Mutational analysis of a minibinder against response regulator MprA

The target is the response regulator MprA from Tautonia.

Target sequence: MAPRLLIVEDDFTLSEVWRTVFSARGWEVSVASSVAEGLARLDPAPDYLILDLQLPDGAGEAVLRRVRDSGLKTRVAVTTGSDDASRLAALEPEALFRKPVDVVDVWRLGSLSEAG

Starting binder sequence: MKYRELLIEIEETKEKFEGLDNEDVREIFELMIELVEYFDENGPDEEAYEFYQKEIHEYIYSMKKNSRDLDYEVRLRIAKYIAALFLLYEDQ

Backbone model:
């Protein structure tokens, strides 16, 4: 049973790097480029979510809020260009990465739970 | 020798894209070439790998902000080489 990654990121270069790396490591990867698309892909629940807060159709926090409100066990890494830590604290992301975020950081966090 | 093959491919692609006159693209290719050359000569090194990946990603974010009209092919090639570097390093 392959772990599931959902990437919610509108930049193709970033999402393609992450998708290629995780896929090569046996993950099933979905990519969403908007809040609306991200929300639609929470079923089936991903094991790992890489979430950009700055998306073309709104604030990415909405996806994290849906994960928490739905009781999903998804591990969430948030990427942000601003100091939003206090606004997100109640939603308990596993990690809050200040941009620029590199592939090493997102892989290390995601791989902590894999059956290796 | 896989680093040398990757280096040749990256260098050839950089020449194809030189006409773009885009600083972010140029810097990304230069950093990738520096890292692959270093690994080809010295073997893989974790500290160098992490440093270069972080520097490369700074320019990806600059490109995201400042070069939204870049051709799909340019972005795809950059993404493929960054992923190839990751996979080559991690498979050591």
């Amino acid at each position: 049973m392959a772990p599931r990654l959902l990437i919610v990121e509108d930049d193709f270069t970033l999402s393609e790097v992450w998708r290629t790396v995780f896929s090569a490591r046996g993950w099933e990867v979905s990519v969403a480029s908007s809040v609306a698309e991200g929300l639609a892909r929470l079923d089936p629940a991903p094991d790992y979510l890489i979430l950009d807060l700055q998306l073309p159709d709104g604030a990415g926090e909405a996806v994290l809020r849906r994960v928490r409100d739905s009781g999903l066990k998804t591990r969430v890494a948030v990427t942000t260009g601003s100091d939003d830590a206090s606004r997100l604290a109640a939603l308990e992301p596993e990690a809050l990465f200040r941009k620029p975020v590199d592939v090493v950081d997102v892989w290390r966090l995601g791989s902590l739970s894999e059956a290796g | 020798m896989k680093y040398r093959e990757l280096l040749i491919e990256i260098e050839e692609t950089k020449e194809k894209f030189e006409g773009l006159d885009n600083e972010d693209v140029r810097e990304i290719f230069e950093l990738m070439i520096e890292l692959v050359e270093y690994f080809d000569e010295n073997g893989p090194d974790e500290e160098a790998y992490e440093f270069y990946q972080k520097e490369i990603h700074e320019y990806i974010y600059s490109m995201k902000k400042n070069s939204r009209d870049l051709d799909y092919e340019v972005r795809l090639r950059i993404a493929k080489y960054i992923a190839a570097l990751f996979l080559l390093y991690e498979d050591q």

All structures and binding effects described here are model predictions, and experiments might show something different.

1. The first mutant is K54R+Y61H+A79D. In the starting binder, Lys54 grazes target Pro100 and Asp102, Tyr61 lies against Leu14, Lys99, Pro100 and Val101, and Ala79 rests on Thr13 and Glu16. The combination is predicted to be strongly damaging, and the starting design is kept. No reliable binding arrangement emerges. Placing an aspartate beside target Glu16 may cause repulsion, although shrinking Tyr61 could also contribute.

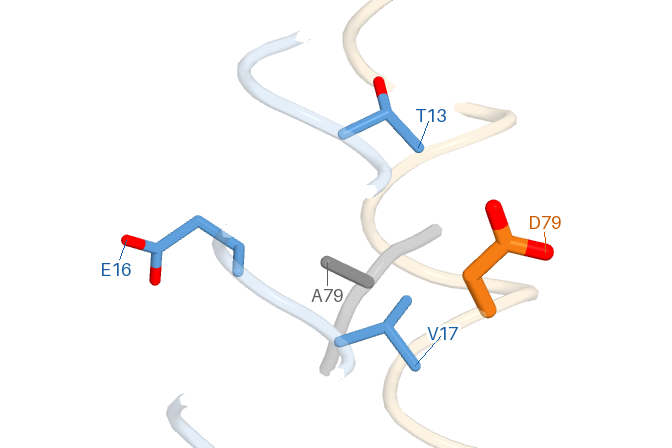
A79D beside target Thr13, Glu16 and Val17, with the old side chain in gray, the new one in orange and target residues in blue. These views use one predicted model apiece and draw its polar contacts as dashes; the discussion ignores those that don't recur across predictions.

2. R68L+R75A+L87V alters a loop arginine that pairs with target Asp10 and two residues of binder helix 4: Arg75, which skims Phe12 and Thr13, and Leu87, which rests on Ala24. This mutant underperforms the starting design in silico. Ala75 fits against Phe12 and Thr13, but Leu68 has no lasting partner and Val87 hardly reaches the target. The lost salt bridge and looser packing are plausible costs.

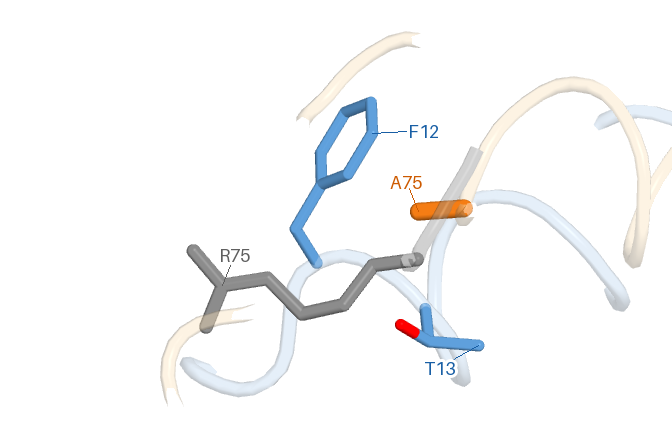
R75A beside target Phe12 and Thr13.

3. In Y49W+I78H, the replaced residues are Tyr49 of binder helix 3, which contacts target Val104, and Ile78, which brushes Thr13. The prediction is severely damaging. Trp49 hydrogen-bonds to Asp102 and His78 stays peripheral, while binder Glu46 and Glu50 lose their salt bridges to Arg108. The larger ring may displace this end of the helix.

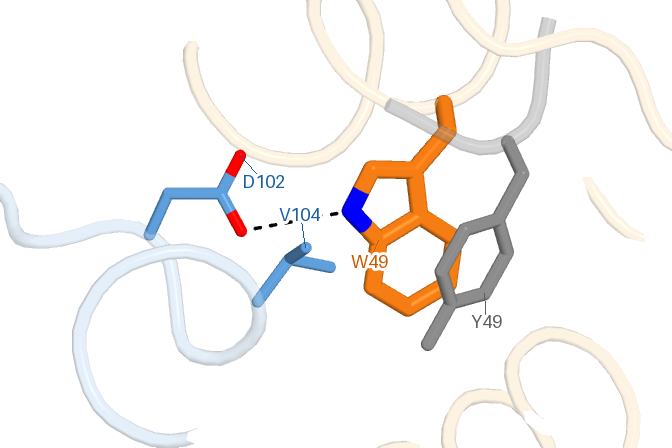
Y49W with target Asp102 and Val104.

4. E50L+E58M+A79R replaces Glu50, the partner of target Arg108, along with Glu58 against Pro100 and Ala79 against Thr13 and Glu16. It underperforms the starting design by a wide margin in silico, with no dependable complex. Arginine would complement the charge of target Glu16, so its bulk may be the difficulty, alongside the removal of the Glu50 salt bridge.

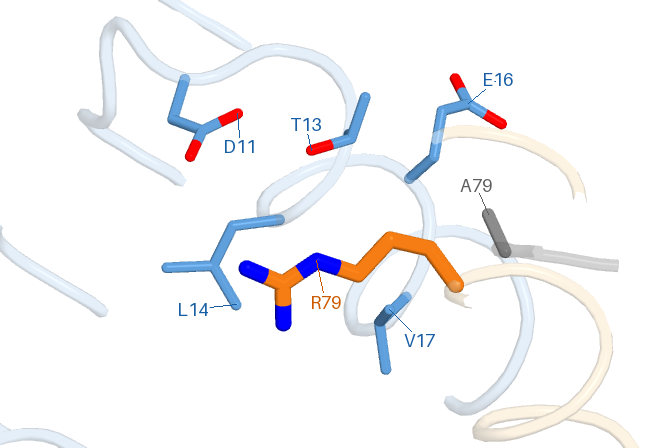
A79R among target Asp11, Thr13, Leu14, Glu16 and Val17.

5. Y61F+I82F+L87V removes the hydroxyl from Tyr61, which contacts target Leu14 and the Lys99 to Val101 loop, and changes Ile82 and Leu87, which sit on Val17 and Ala24. The mutations are predicted to be highly damaging. Phe82 reaches Val17 and Val103, but Phe61 disengages, Val87 only grazes Arg25, and the salt bridges to Arg108 disappear. One reading is that the bulkier residue at binder position 82 shifts the whole interface.

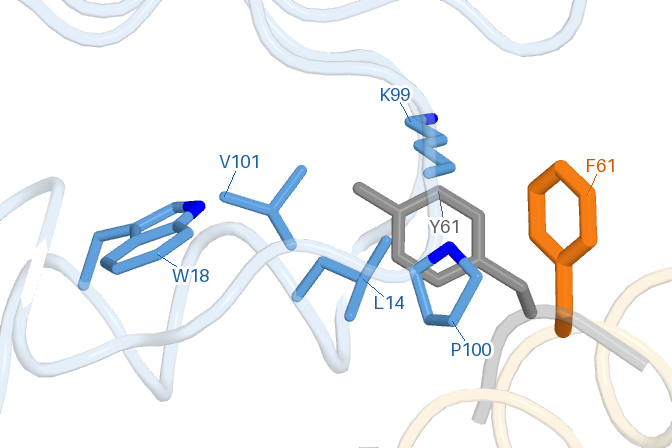
Y61F with target Leu14, Trp18, Lys99, Pro100 and Val101.

6. E50R+H57L+K64H lies entirely in helix 3. Binder Glu50 pairs with target Arg108, His57 contacts Val101 and Asp102, and Lys64 bridges to Glu9, Asp10 and Asp52 while sitting near the like charge of Lys99. The mutant outperforms the starting design in silico and becomes the best design so far. Arg50 forms salt bridges with Asp102 and Asp105, despite nearby Arg108. Leu57 lightly meets a nonpolar patch, and His64 hydrogen-bonds to Asp10 and lies against Asp11. Binder Lys80 also engages Glu16 and Thr20. New charge pairing and less repulsion from Lys99 may both help, but the contributions cannot be separated.

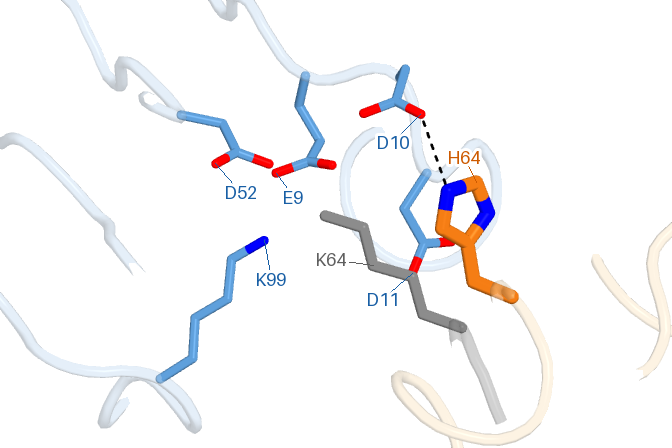
K64H among target Glu9, Asp10, Asp11, Asp52 and Lys99.

7. On this new background, R50K+I60R+M63S changes Arg50, paired with target Asp102 and Asp105, and Ile60 and Met63, both against Thr13. The set is predicted to be damaging. Lys50 keeps the Asp105 bridge and Arg60 gains one with Asp11, but Ser63 loses touch with the target and binder His64 leaves Asp10 and Asp11. The new ion pair apparently fails to repay the lost packing around Thr13.

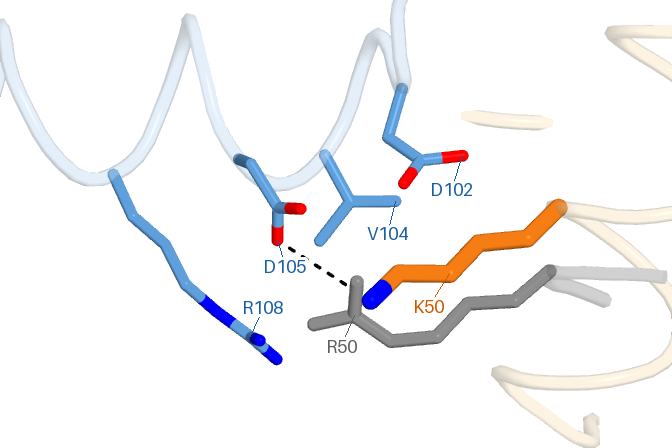
R50K with target Asp102, Val104, Asp105 and Arg108.

8. R50K+L57N+Y61F again replaces the arginine that bridges target Asp102 and Asp105, together with Leu57, loosely against Leu14 and the Pro100 region, and Tyr61, now on Lys99. It is predicted to be tolerated, without gain, and is not adopted. Lys50 forms no salt bridge here and Phe61 only skims Lys99, whereas Asn57 contacts Pro100 and hydrogen-bonds to the Val101 backbone, perhaps in compensation. Neither R50K nor Y61F is therefore prohibitive in every setting.

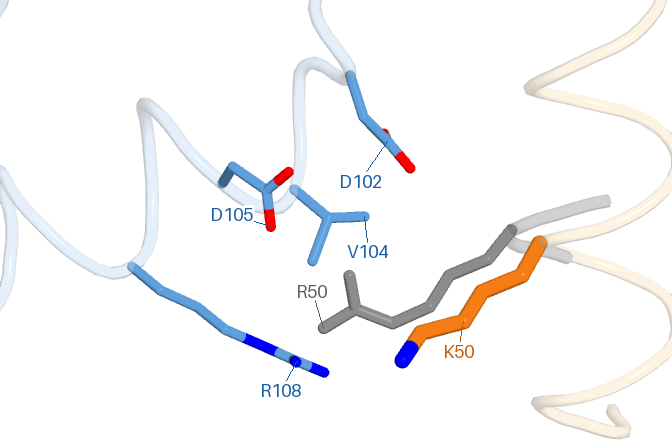
R50K near target Asp102, Val104, Asp105 and Arg108.

9. E46W+Y49W+H64R affects Glu46, which pairs with target Arg108, Tyr49 on Val104, and His64 at Asp10 and Asp11. In silico, it underperforms the best design so far. Trp46 scarcely meets Arg108, Trp49 covers Val103 and Val104, and Arg64 bridges to Asp10 but returns a positive charge to the vicinity of Lys99. That repulsion, the missing Glu46 bridge or the bulk of the tryptophans could each be responsible.

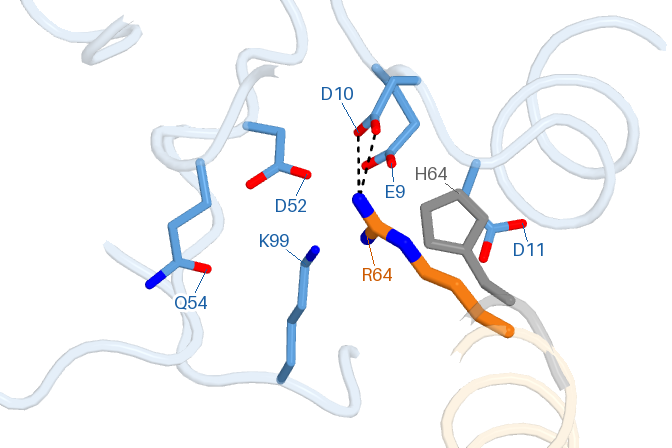
H64R among target Glu9, Asp10, Asp11, Asp52, Gln54 and Lys99.

10. L57Q+A83L exchanges Leu57, in light contact with target Leu14, Pro100, Val101 and Val103, and Ala83, which rests on Thr20. The predicted effect is neutral, so the best design so far stands. Gln57 hydrogen-bonds to the Val101 backbone and Leu83 extends to Val21. These gains may be offset as binder Lys80 loses its bonds to Glu16 and Thr20.

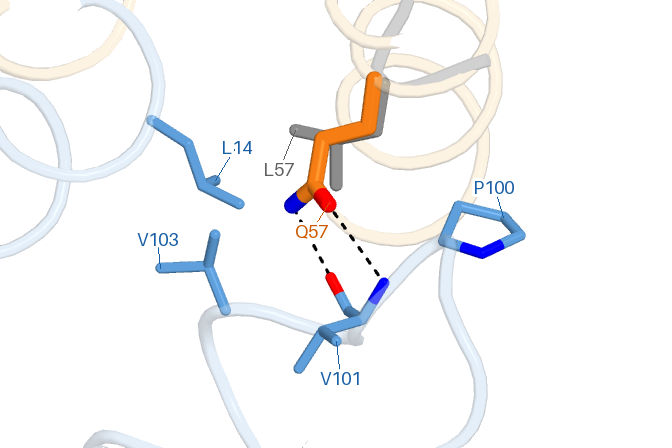
L57Q with target Leu14, Pro100, Val101 and Val103.

11. L57P+R75E+F86E changes the loosely engaged Leu57, Arg75 on target Phe12, and Phe86, which lies among Val21, Val103, Val104 and Trp107. This mutant is predicted to be severely damaging, and its placement on the target is uncertain. Proline could disrupt helix 3, and glutamate at binder position 86 would put a charge into a hydrophobic patch.

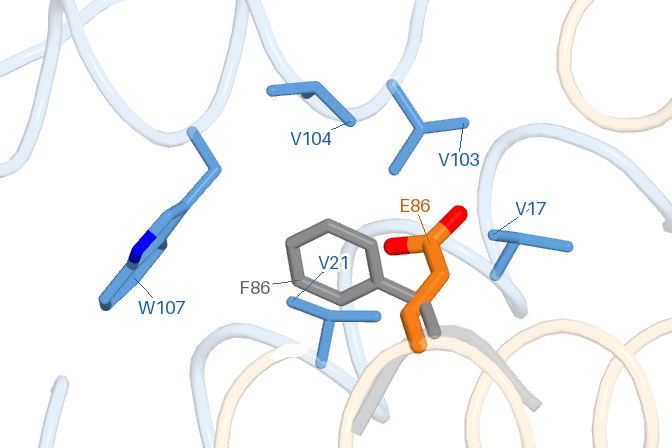
F86E, laid onto the earlier design's pose, with target Val17, Val21, Val103, Val104 and Trp107.

12. R75P+L76G+E90F involves Arg75 and Leu76, both on target Phe12, with Leu76 also reaching Glu16, and Glu90 against Trp107. The mutations are predicted to be tolerated but are not carried forward. Pro75 retains Phe12, Gly76 barely reaches it, and Phe90 lies on Trp107. Proline and glycine usually destabilize helices, so aromatic packing at position 90 may be balancing a cost, although the contacts do not establish this.

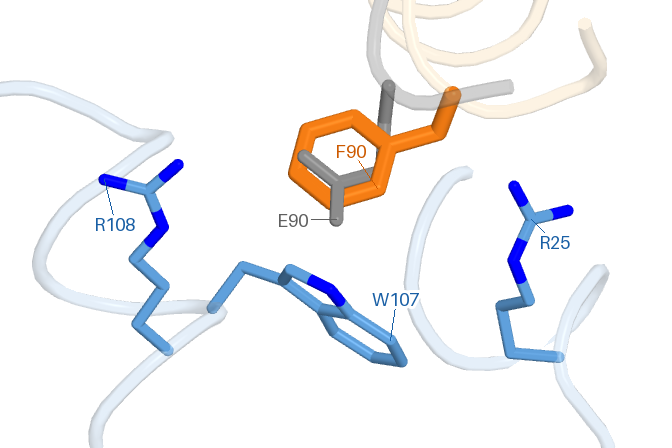
E90F beside target Arg25, Trp107 and Arg108.

13. Q53E+A79F+I82V replaces Gln53, at the edge of target Asp102 and Val103, Ala79 on Thr13 and Glu16, and Ile82 on Val17. It greatly underperforms in silico, yielding no trustworthy bound structure. Acidic, basic and aromatic replacements of Ala79 have now all accompanied this result, suggesting that only a small residue fits against the target helix. None is tested alone, however, and here Glu53 might also repel Asp102.

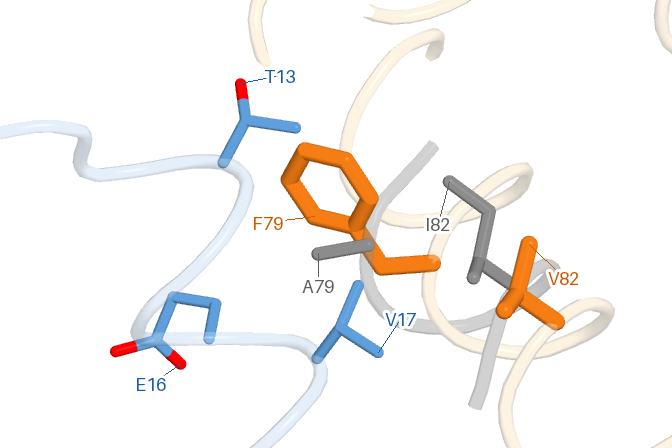
A79F and I82V with target Thr13, Glu16 and Val17.

14. In L57M+M63P+E90D, the original residues are Leu57, lightly touching the patch around target Leu14, Met63 on Thr13, and Glu90 on Trp107. Predicted performance is essentially unchanged, and the mutant is set aside. Met57 settles on Leu14, Asp90 pairs with Arg25, and Pro63 has no stable contact. Binder His64 loses Asp10 and Asp11 while Arg68 gains a bridge to Asp11, so the changes may cancel.

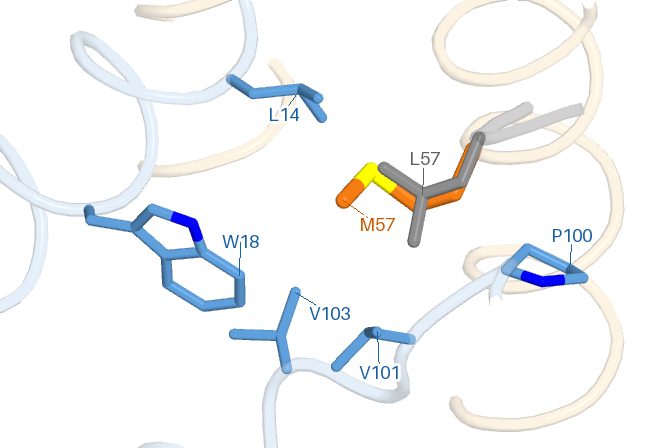
L57M among target Leu14, Trp18, Pro100, Val101 and Val103.

15. K80N+F86Y+L87Y alters Lys80, bonded to target Glu16 and Thr20, Phe86 in the patch around Val21 and Trp107, and Leu87 on Ala24. A damaging effect is predicted. Asn80 only brushes Thr20, Tyr86 trades Trp107 for a hydrogen bond to Arg25, and Tyr87 bonds to the backbone of Thr20 and Val21. These bonds may not repay the cost of removing water from the hydroxyl groups on a largely nonpolar surface.

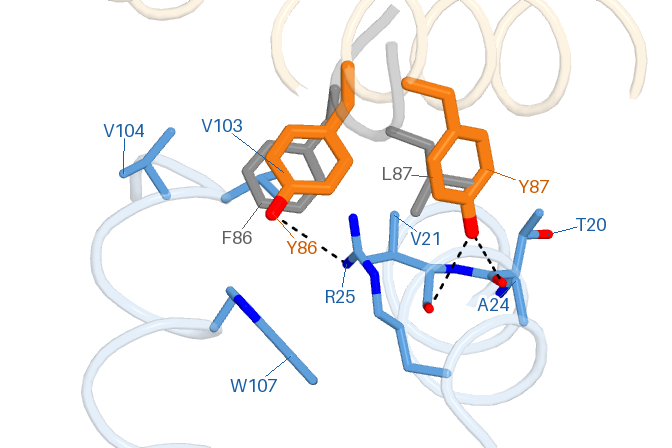
F86Y and L87Y with target Thr20, Val21, Ala24, Arg25, Val103, Val104 and Trp107.

16. Q53T+I60A+F86I shortens Gln53, near target Asp102 and Val103, Ile60 on Thr13, and Phe86 on Val21, Val103, Val104 and Trp107. The combination is predicted to be tolerated, leaving the best design so far in place. Thr53 and Ala60 make little or no contact, Ile86 retains Val21 and Val103, and binder Glu90 gains a bridge to Arg108. Hydrophobic character at position 86 thus seems to matter more than an aromatic ring.

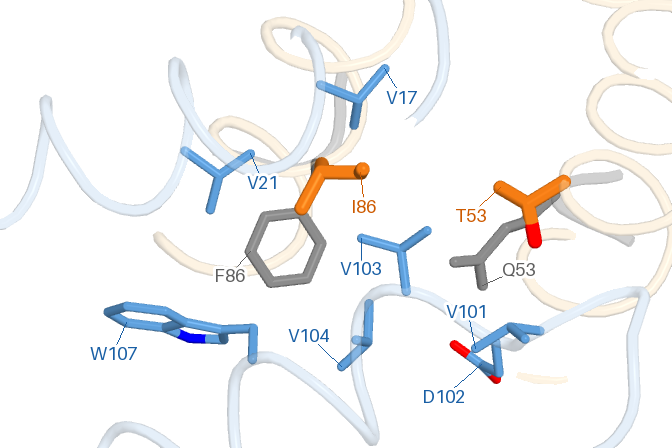
F86I and Q53T with target Val17, Val21, Val101, Asp102, Val103, Val104 and Trp107.

17. R50N+F86E+L87W replaces Arg50 at target Asp102 and Asp105, Phe86 in the hydrophobic patch, and Leu87 on Ala24. In silico the mutant underperforms drastically, and no credible complex is found. Both mutants containing F86E behave this way, which points to a buried carboxylate as a likely cause without excluding the accompanying mutations.

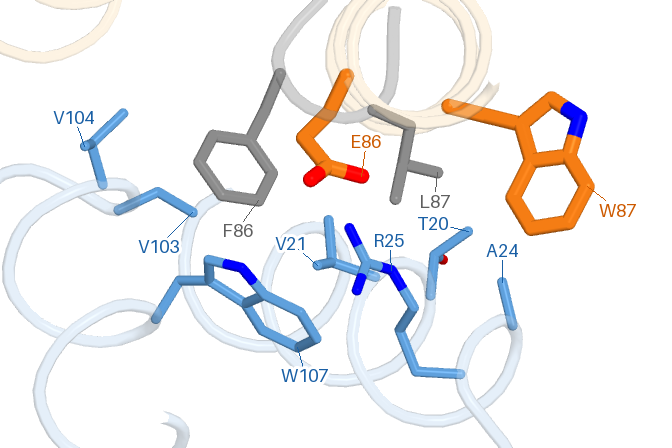
F86E and L87W with target Thr20, Val21, Ala24, Arg25, Val103, Val104 and Trp107.

18. E58Y+E90L replaces two binder glutamates, Glu58 against target Pro100 and Glu90 against Trp107. The pair is predicted to be advantageous and is retained. Leu90 stays on Trp107, while Tyr58 only grazes Pro100. Elsewhere, binder Tyr49 and Leu57 close onto Val103, and Lys54 moves from Pro100 to Asp102. Removing charges beside nonpolar target residues plausibly helps, although neither mutation can be credited alone.

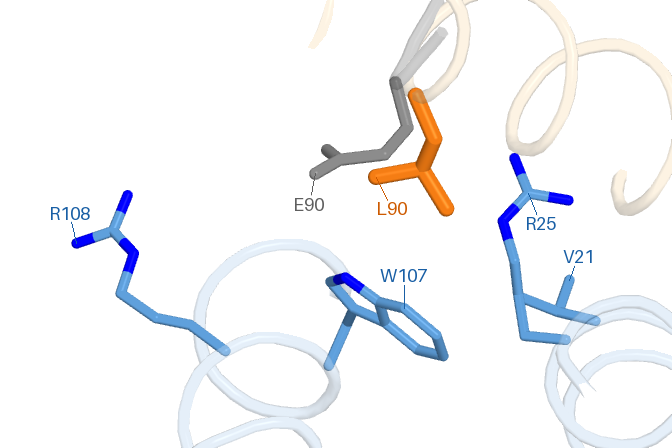
E90L beside target Val21, Arg25, Trp107 and Arg108.

The best design overall carries E50R+H57L+E58Y+K64H+E90L. It outperforms the starting design in silico and has a well-defined predicted interface.

Final binder sequence: MKYRELLIEIEETKEKFEGLDNEDVREIFELMIELVEYFDENGPDEEAYRFYQKEILYYIYSMHKNSRDLDYEVRLRIAKYIAALFLLYLDQ

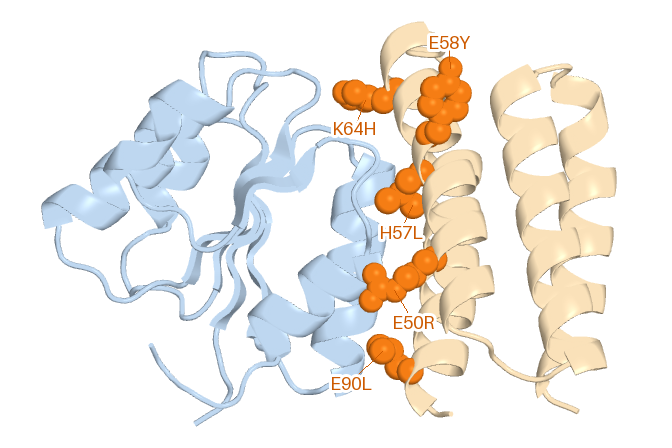
The final complex, with the target in pale blue, the binder in pale orange and side chains that differ from the start as orange spheres.

The predictions favor a binder whose helices 3 and 4 present a nonpolar center with polar residues at its margins, although every preference is inferred from combined mutations. On helix 4, position 86 needs a hydrophobic side chain, phenylalanine or isoleucine, against target Val21 and Val103. The favored neighbors are a small Ala79 facing target Thr13 and Glu16, Ile82 on Val17, Leu87 on Val21 and Ala24, and Leu90 on Trp107, though position 90 accepts other residues.

On helix 3, the favored arrangement places Tyr49 on target Val103 and Val104, Glu46 opposite Arg108, Arg50 opposite Asp102 and Asp105, and His64 at Asp10, where it can hydrogen-bond without bringing a full positive charge near Lys99. Binder position 57 accepts either a nonpolar side chain or an amide that reaches the Val101 backbone. The predictions argue against enlarging Ala79 or placing an acid at position 86 and, less clearly, against tryptophan at position 49 or replacing Ile82 or Leu87. An added salt bridge or hydrogen bond is no assurance of better predicted binding when existing contacts are lost in exchange.